Substitutions in a minibinder against a bacterial HigB family toxin

The target was a bacterial HigB family toxin from a type II toxin-antitoxin system.

Target sequence: MHIISRKKLLEAAREHGGIDAPLDSWYRTAKSAQWKNLQEVRQTYSYADGVPVGERVFTVFNISGNSFRLVTEIYYDDQTILIRHVLTHAEYDKGGWKK

Starting binder sequence: EEEEEEEDEEEEEMEEELDELFAEFFDKAIKEFRREGEEGESPKDVAREFREKVSKKYSGPVALEYIEELASILLGILKRMKRRRERRRRQ

Folding the sequences together gives this model.
């Protein structure tokens, strides 16, 4: 799928030590994937969570076990993934990213 | 030997910058979509403005192909979101 943008993942890896490899692994998997729905995403990332916020739906991945959350928006018809946030577990649970 | 690496680096930098501009236009459109619904820029206008802005800096067949791809994606996402909102209003 088309991922917008890899730069946001690289910035997150600079900001949070130790997530370069898991973010790169996610990027390469998602880049080559042709996911058509959340069920297909979950075949690879079984703990991926679909989180509705108003009219938008976010797809959240666990990165580096439970230490980080990768928050995305996936437009399956367009085969496009928008990178929204890379958060620590604590930042994610506070819910500020839903604003 | 090294010419291919330089061209690949320039193309990657171009694509990265275009991806960031895509995200910027998308975010602006979403904010207007949430606030006004009907008074925000149309999906076609957002895509046209994106195309106009990026064409000032990047030209040539490789750039134009990528720009058209991004503009088409931007237009498609925004049009589907607008149609979905209109359906909910009619229910």
């Amino acid at each position: 799928m088309h991922i917008i943008s890899r730069k946001k993942l690289l910035e997150a890896a600079r900001e949070h030590g130790g997530i370069d490899a898991p973010l790169d692994s996610w990027y390469r998997t998602a880049k080559s994937a042709q996911w058509k729905n959340l069920q297909e995403v979950r075949q690879t990332y079984s703990y991926a969570d679909g989180v509705p916020v108003g009219e938008r739906v976010f797809t959240v991945f666990n990165i580096s076990g439970n230490s980080f959350r990768l928050v995305t928006e996936i437009y399956y018809d367009d085969q496009t993934i928008l990178i929204r946030h890379v958060l620590t577990h604590a930042e994610y649970d506070k819910g500020g990213w839903k604003k | 030997e090294e010419e291919e690496e330089e061209e690949d680096e320039e193309e990657e930098e171009m694509e990265e910058e275009l991806d960031e501009l895509f995200a910027e236009f998308f975010d602006k459109a979403i904010k207007e979509f949430r606030r006004e619904g009907e008074e925000g820029e149309s999906p076609k206008d957002v895509a046209r403005e994106f195309r106009e802005k990026v064409s000032k800096k990047y030209s040539g067949p490789v750039a134009l192909e990528y720009i058209e791809e991004l503009a088409s994606i931007l237009l498609g996402i925004l049009k589907r979101m607008k149609r979905r909102r209109e359906r909910r209003r009619r229910q």

All structures and effects on binding were computed predictions, not measurements.

Step 1. The D19F/F22V variant was predicted to bind far less avidly than the starting design. In binder helix 1, D19 had hydrogen-bonded to target H2 and touched I4, while F22 had rested against target I4 and L82. The variant could not be placed reliably on the target. Losing a polar contact and shrinking a hydrophobic side chain may both have contributed.

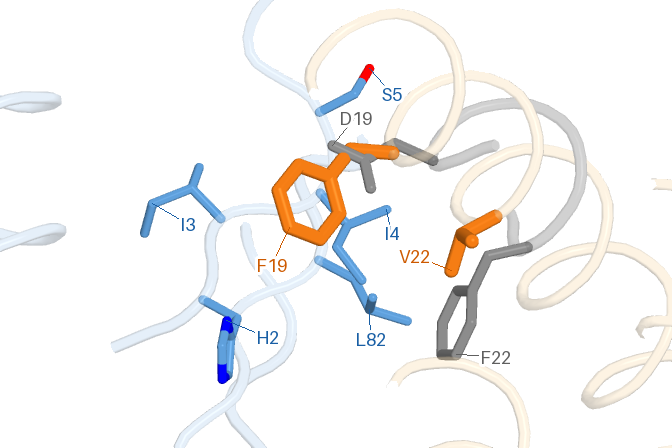
D19F/F22V near target H2, I4 and L82, with old side chains in gray, new ones in orange and target residues in blue. The close-ups each come from a single predicted structure, whose polar contacts are dashed; the text goes by what most predictions agree on, which may be fewer bonds.

Step 2. E69R/I73T, in helix 3, was predicted to enhance binding and became the running best. Binder E69 had only grazed target H2, and R69 found no lasting partner. T73 kept the contact of I73 with target T80 and added D78, while binder F33 reached target E55. A small polar side chain may have suited this polar patch, although neither substitution was tested alone.

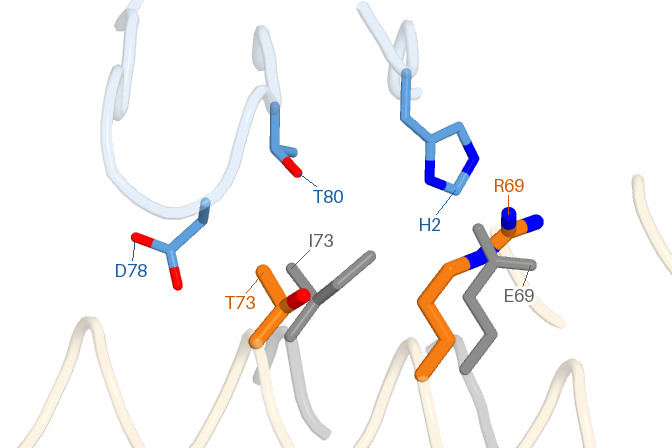
I73T/E69R beside target H2, D78 and T80.

Step 3. Predicted binding by the E16W/R34A variant trailed that of the running best. In helix 1, E16 had brushed target R6, whereas W16 lay against R6, K7 and L10. R34A removed an arginine from near the similarly charged target R56, but also removed its hydrogen bond to the backbone of target K99. That loss or a poor fit of the bulky indole may have offset the added contact.

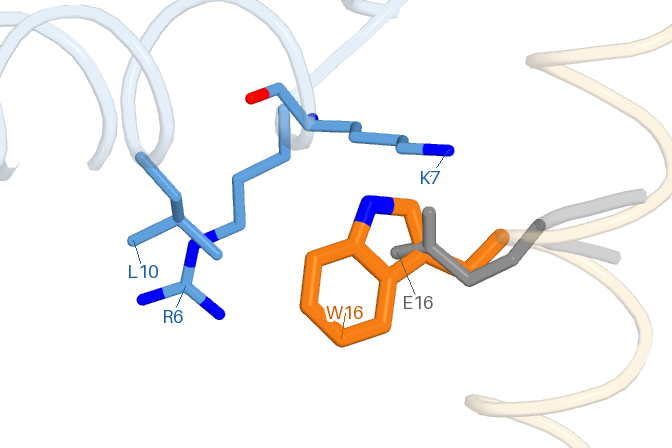
E16W beside target R6, K7 and L10.

Step 4. The E1N/A23L variant was expected to bind more avidly than the running best and replaced it. Position 1 lay outside the interface before and after. In helix 1, A23 had scarcely reached target I4, but L23 met I4, K8 and L82, probably filling space over a hydrophobic patch. Binder D19 and E20 lost their hydrogen bonds to target H2 and S5, gaining a contact with S5 and a salt bridge to K7, respectively. Binder R69 settled against target H2, and F22 lost touch with target L82.

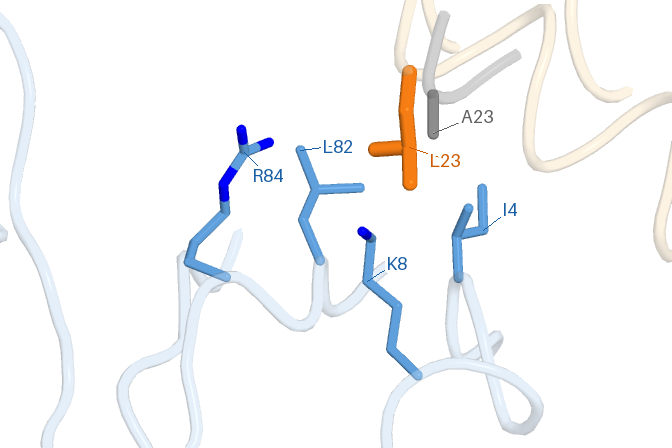
A23L among target I4, K8, L82 and R84.

Step 5. E5D/R88K had little predicted effect and was not retained. Neither residue at position 5 engaged the target. In helix 3, R88 had formed a salt bridge with target E55, which K88 only skimmed, suggesting that this bridge contributed little.

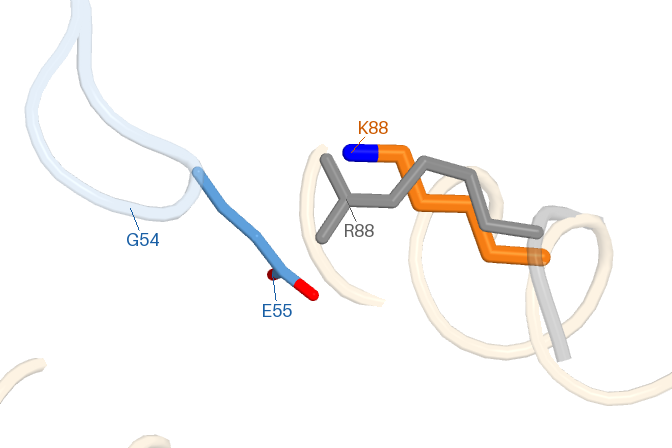
R88K near target G54 and E55.

Step 6. Modelled binding by the E20P/R80H variant fell below that of the running best. Binder E20 had formed a salt bridge with target K7, and binder R80 with target D77 and D78. Neither replacement held a contact, and L23 slipped off target L82. Proline can distort a helix, and histidine is short and mostly uncharged, so either could have been responsible.

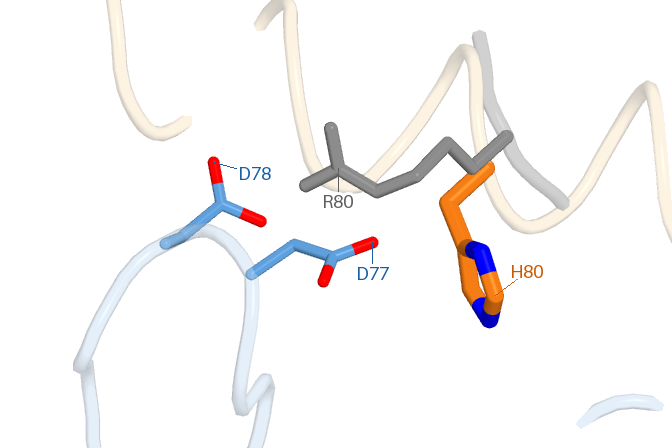
R80H near target D77 and D78.

Step 7. The D27E/I77R variant was predicted to bind much less avidly than the running best. Binder E27 kept the salt bridge of D27 to target R84 and added one to R56, but approached the acidic target E73. Binder R77 stayed against target Y75, as I77 had, and paired with D77 and D78. However, binder F33, T73 and R80 lost close contact with target E55, T80 and D77, respectively. The longer side chains may have disturbed the fit more than the new salt bridges helped.

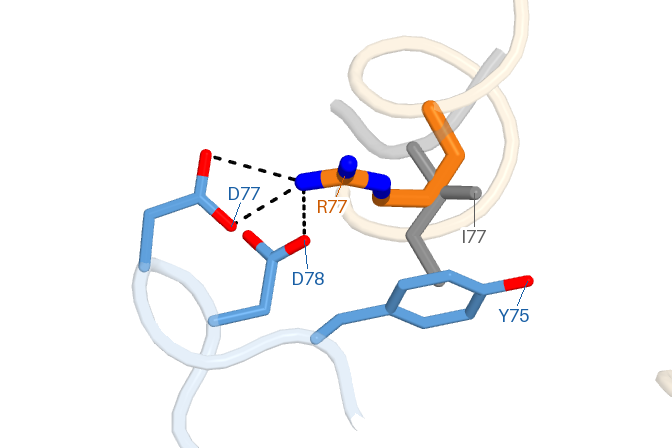
I77R beside target Y75, D77 and D78.

Step 8. F33K/Y66I/L70R reduced predicted binding. K33 gave up the contact of F33 with target E55, despite its complementary charge. In helix 3, Y66 had both leaned against and hydrogen-bonded to target H2, and I66 did neither. R70 took over these roles, where L70 had been marginal, while binder R69 left H2. The arginine may have been an inadequate replacement for the aromatic contacts.

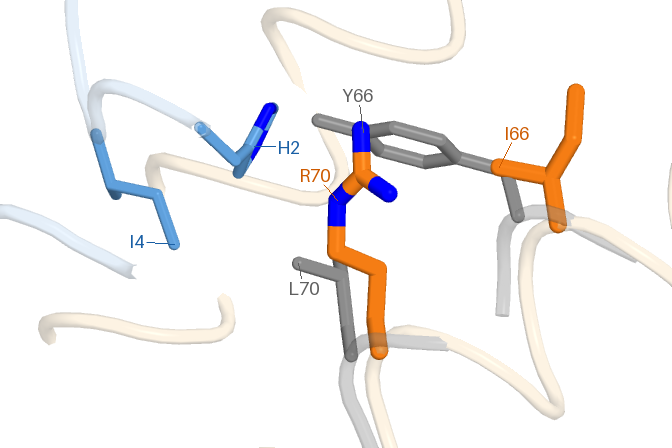
L70R/Y66I near target H2 and I4.

Step 9. Computed binding by the D19N/F26N variant lagged far behind that of the running best. N19 preserved the contacts of D19 with target I4 and S5, although binder E20 lost its salt bridge to target K7. In helix 1, F26 had covered target Y75 and L82, whereas N26 only hydrogen-bonded to target R84. Uncovering that hydrophobic surface was the likelier cause.

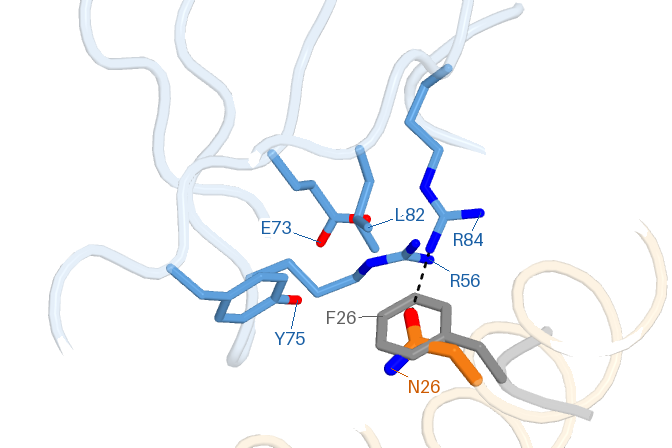
F26N among target R56, E73, Y75, L82 and R84.

Step 10. The F22Y/L23V variant was expected to bind far less avidly than the running best. Y22 still met target I4, but V23 only grazed it and lacked the contacts of L23 with target K8 and L82. Like the original alanine, valine appeared too short, though a penalty from the tyrosine hydroxyl could not be excluded.

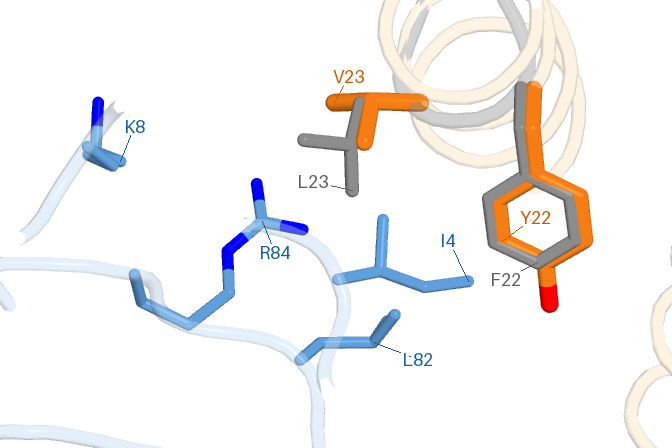
L23V/F22Y near target I4, K8, L82 and R84.

Step 11. E16F/R34V/R88K enhanced predicted binding and was carried forward as the running best. Where E16 had brushed target K7, F16 lay against K7 and L10. V34 removed the positive charge near target R56, and K88 gave up the bridge to target E55; neither engaged the target. Binder E12 gained a salt bridge to target R6, and I77 reached target D78. Phenylalanine may have fitted better than the tryptophan of step 3, but the accompanying substitutions also differed.

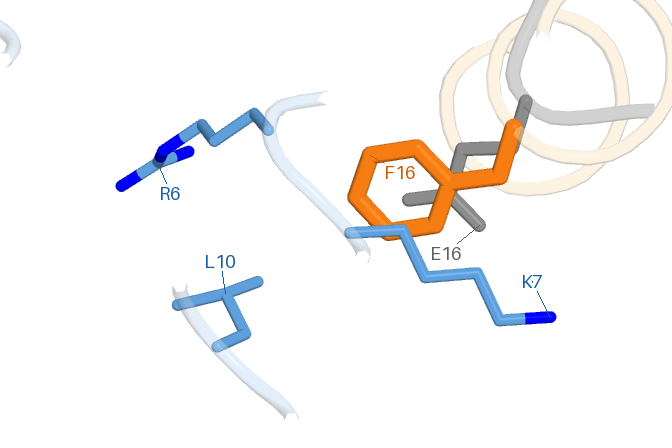
E16F beside target R6, K7 and L10.

Step 12. Predicted binding by the E52A/R87A variant resembled that of the running best, which was kept. These positions, in helices 2 and 3, had no persistent contact with the target before or after.

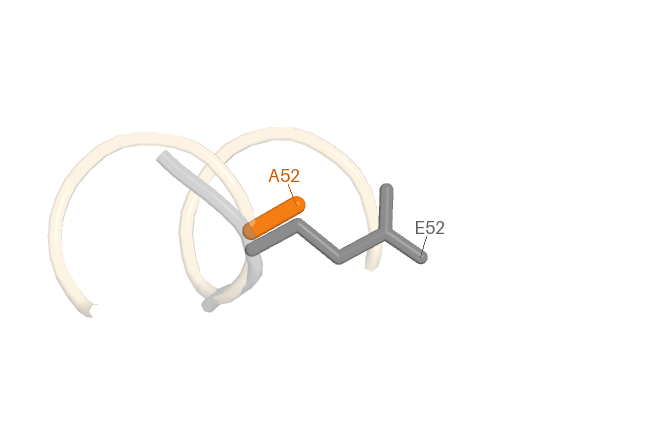
E52A, with no target residue close enough to be drawn.

Step 13. The E12L/R85V variant was predicted to bind about as well as the running best and was set aside. It removed the salt bridges from binder E12 to target R6 and from binder R85 to target E55. V85 still touched E55, and binder K88 paired with it as F33 withdrew. Binder M81 also reached target Y75. These gains may have balanced the losses.

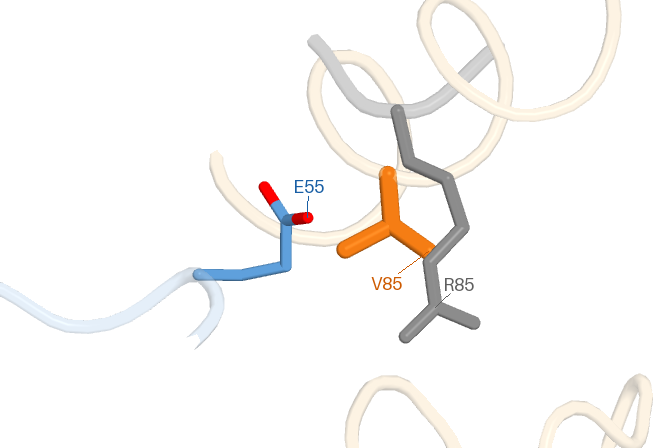
R85V beside target E55.

Step 14. E2D/E36K/R85V made little difference to predicted binding and was not adopted. Positions 2 and 36 remained off the interface. V85 again traded the salt bridge for simple contact with target E55, and F33 withdrew. Binder M81 met target Y75 and binder R84 hydrogen-bonded to the E55 backbone, possibly compensating.

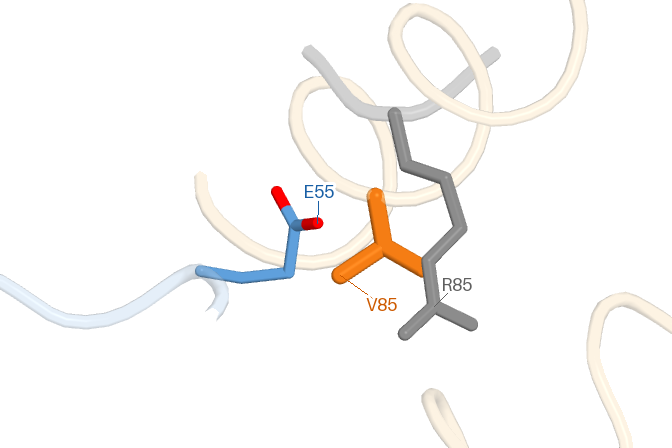
R85V next to target E55.

Step 15. Modelled binding by the E3D/E5D variant was similar to that of the running best, which stood. Both substitutions preserved charge at the start of helix 1, clear of the target. Binder F16 gained a contact with target R6 to no evident benefit.

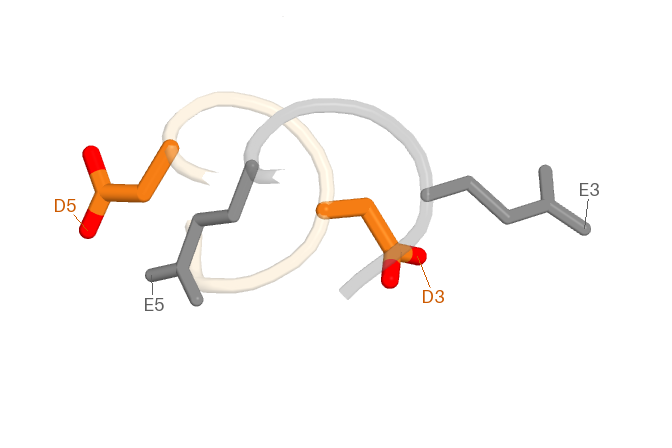
E3D/E5D, with no target residue near enough to be shown.

Step 16. The G76S/R85V variant was expected to bind about as avidly as the running best and was not kept. In helix 3, G76 had hardly reached target D78, whereas S76 hydrogen-bonded to it. The contacts around V85 shifted much as in step 14, with binder K88 also touching target E55. The extra hydrogen bond brought no apparent net gain.

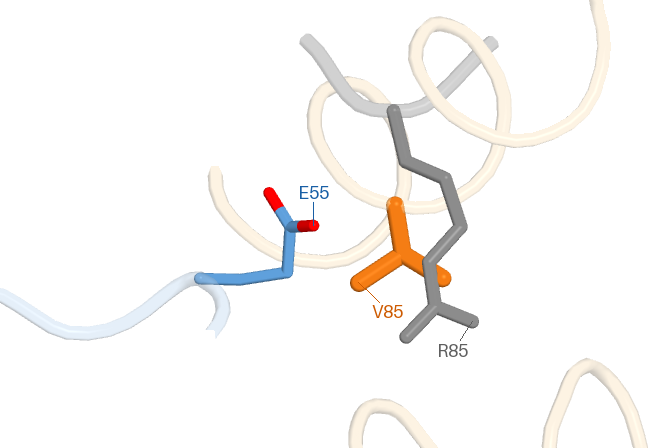
R85V against target E55.

Step 17. F16M/Y66A/R80K lowered predicted binding. M16 only skimmed target R6 and L10, where F16 had rested against K7 and L10, and A66 lost the hold of Y66 on target H2. K80 formed salt bridges with target D77 and D78, while binder E12 lost its bridge to target R6. Since position 80 kept its charge pairing, the missing aromatic rings were the more plausible cause.

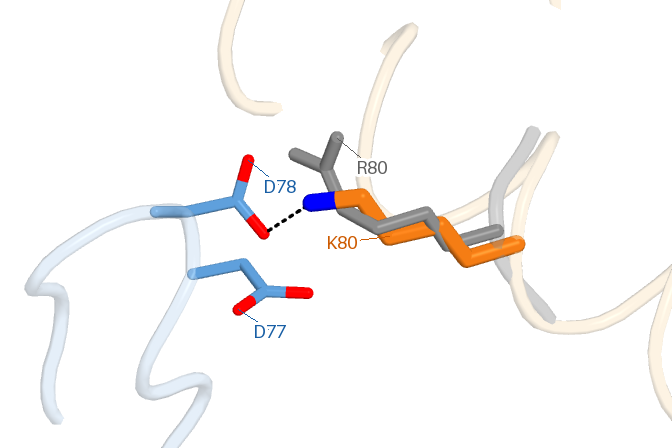
R80K beside target D77 and D78.

The best design overall came from step 11 and carried E1N/E16F/A23L/R34V/E69R/I73T/R88K. It had a confidently modelled interface and was predicted to bind far better than the starting design.

Final binder sequence: NEEEEEEDEEEEEMEFELDELFLEFFDKAIKEFVREGEEGESPKDVAREFREKVSKKYSGPVALEYIERLASTLLGILKRMKRRRERKRRQ

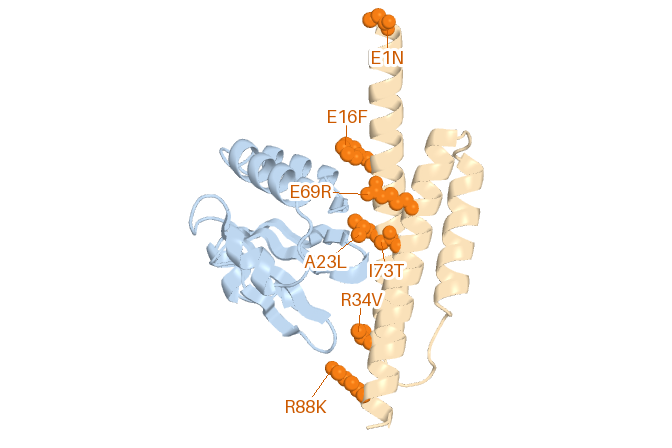
The final complex, with the target in pale blue, the binder in pale orange and side chains that differ from the start as orange spheres.

Although substitutions were always tested in combination, the predictions favored hydrophobic cover of target I4, Y75 and L82 by binder F22, L23, F26 and I77. Around this patch, they favored phenylalanine at binder position 16 against target K7 and L10, tyrosine at 66 against target H2, and threonine at 73 beside target T80. Favored designs also paired acidic binder D27 and E20 with target R84 and K7, and basic binder R80 with target D77 and D78. Salt bridges to target E55 and R6 appeared replaceable, and substitutions away from the interface mattered little.

The predictions disfavored variants that shortened binder positions 22, 23 or 26, removed the ring at 66, or combined proline at 20 with histidine at 80. They also argued against trading close hydrophobic fit for extra salt bridges or hydrogen bonds.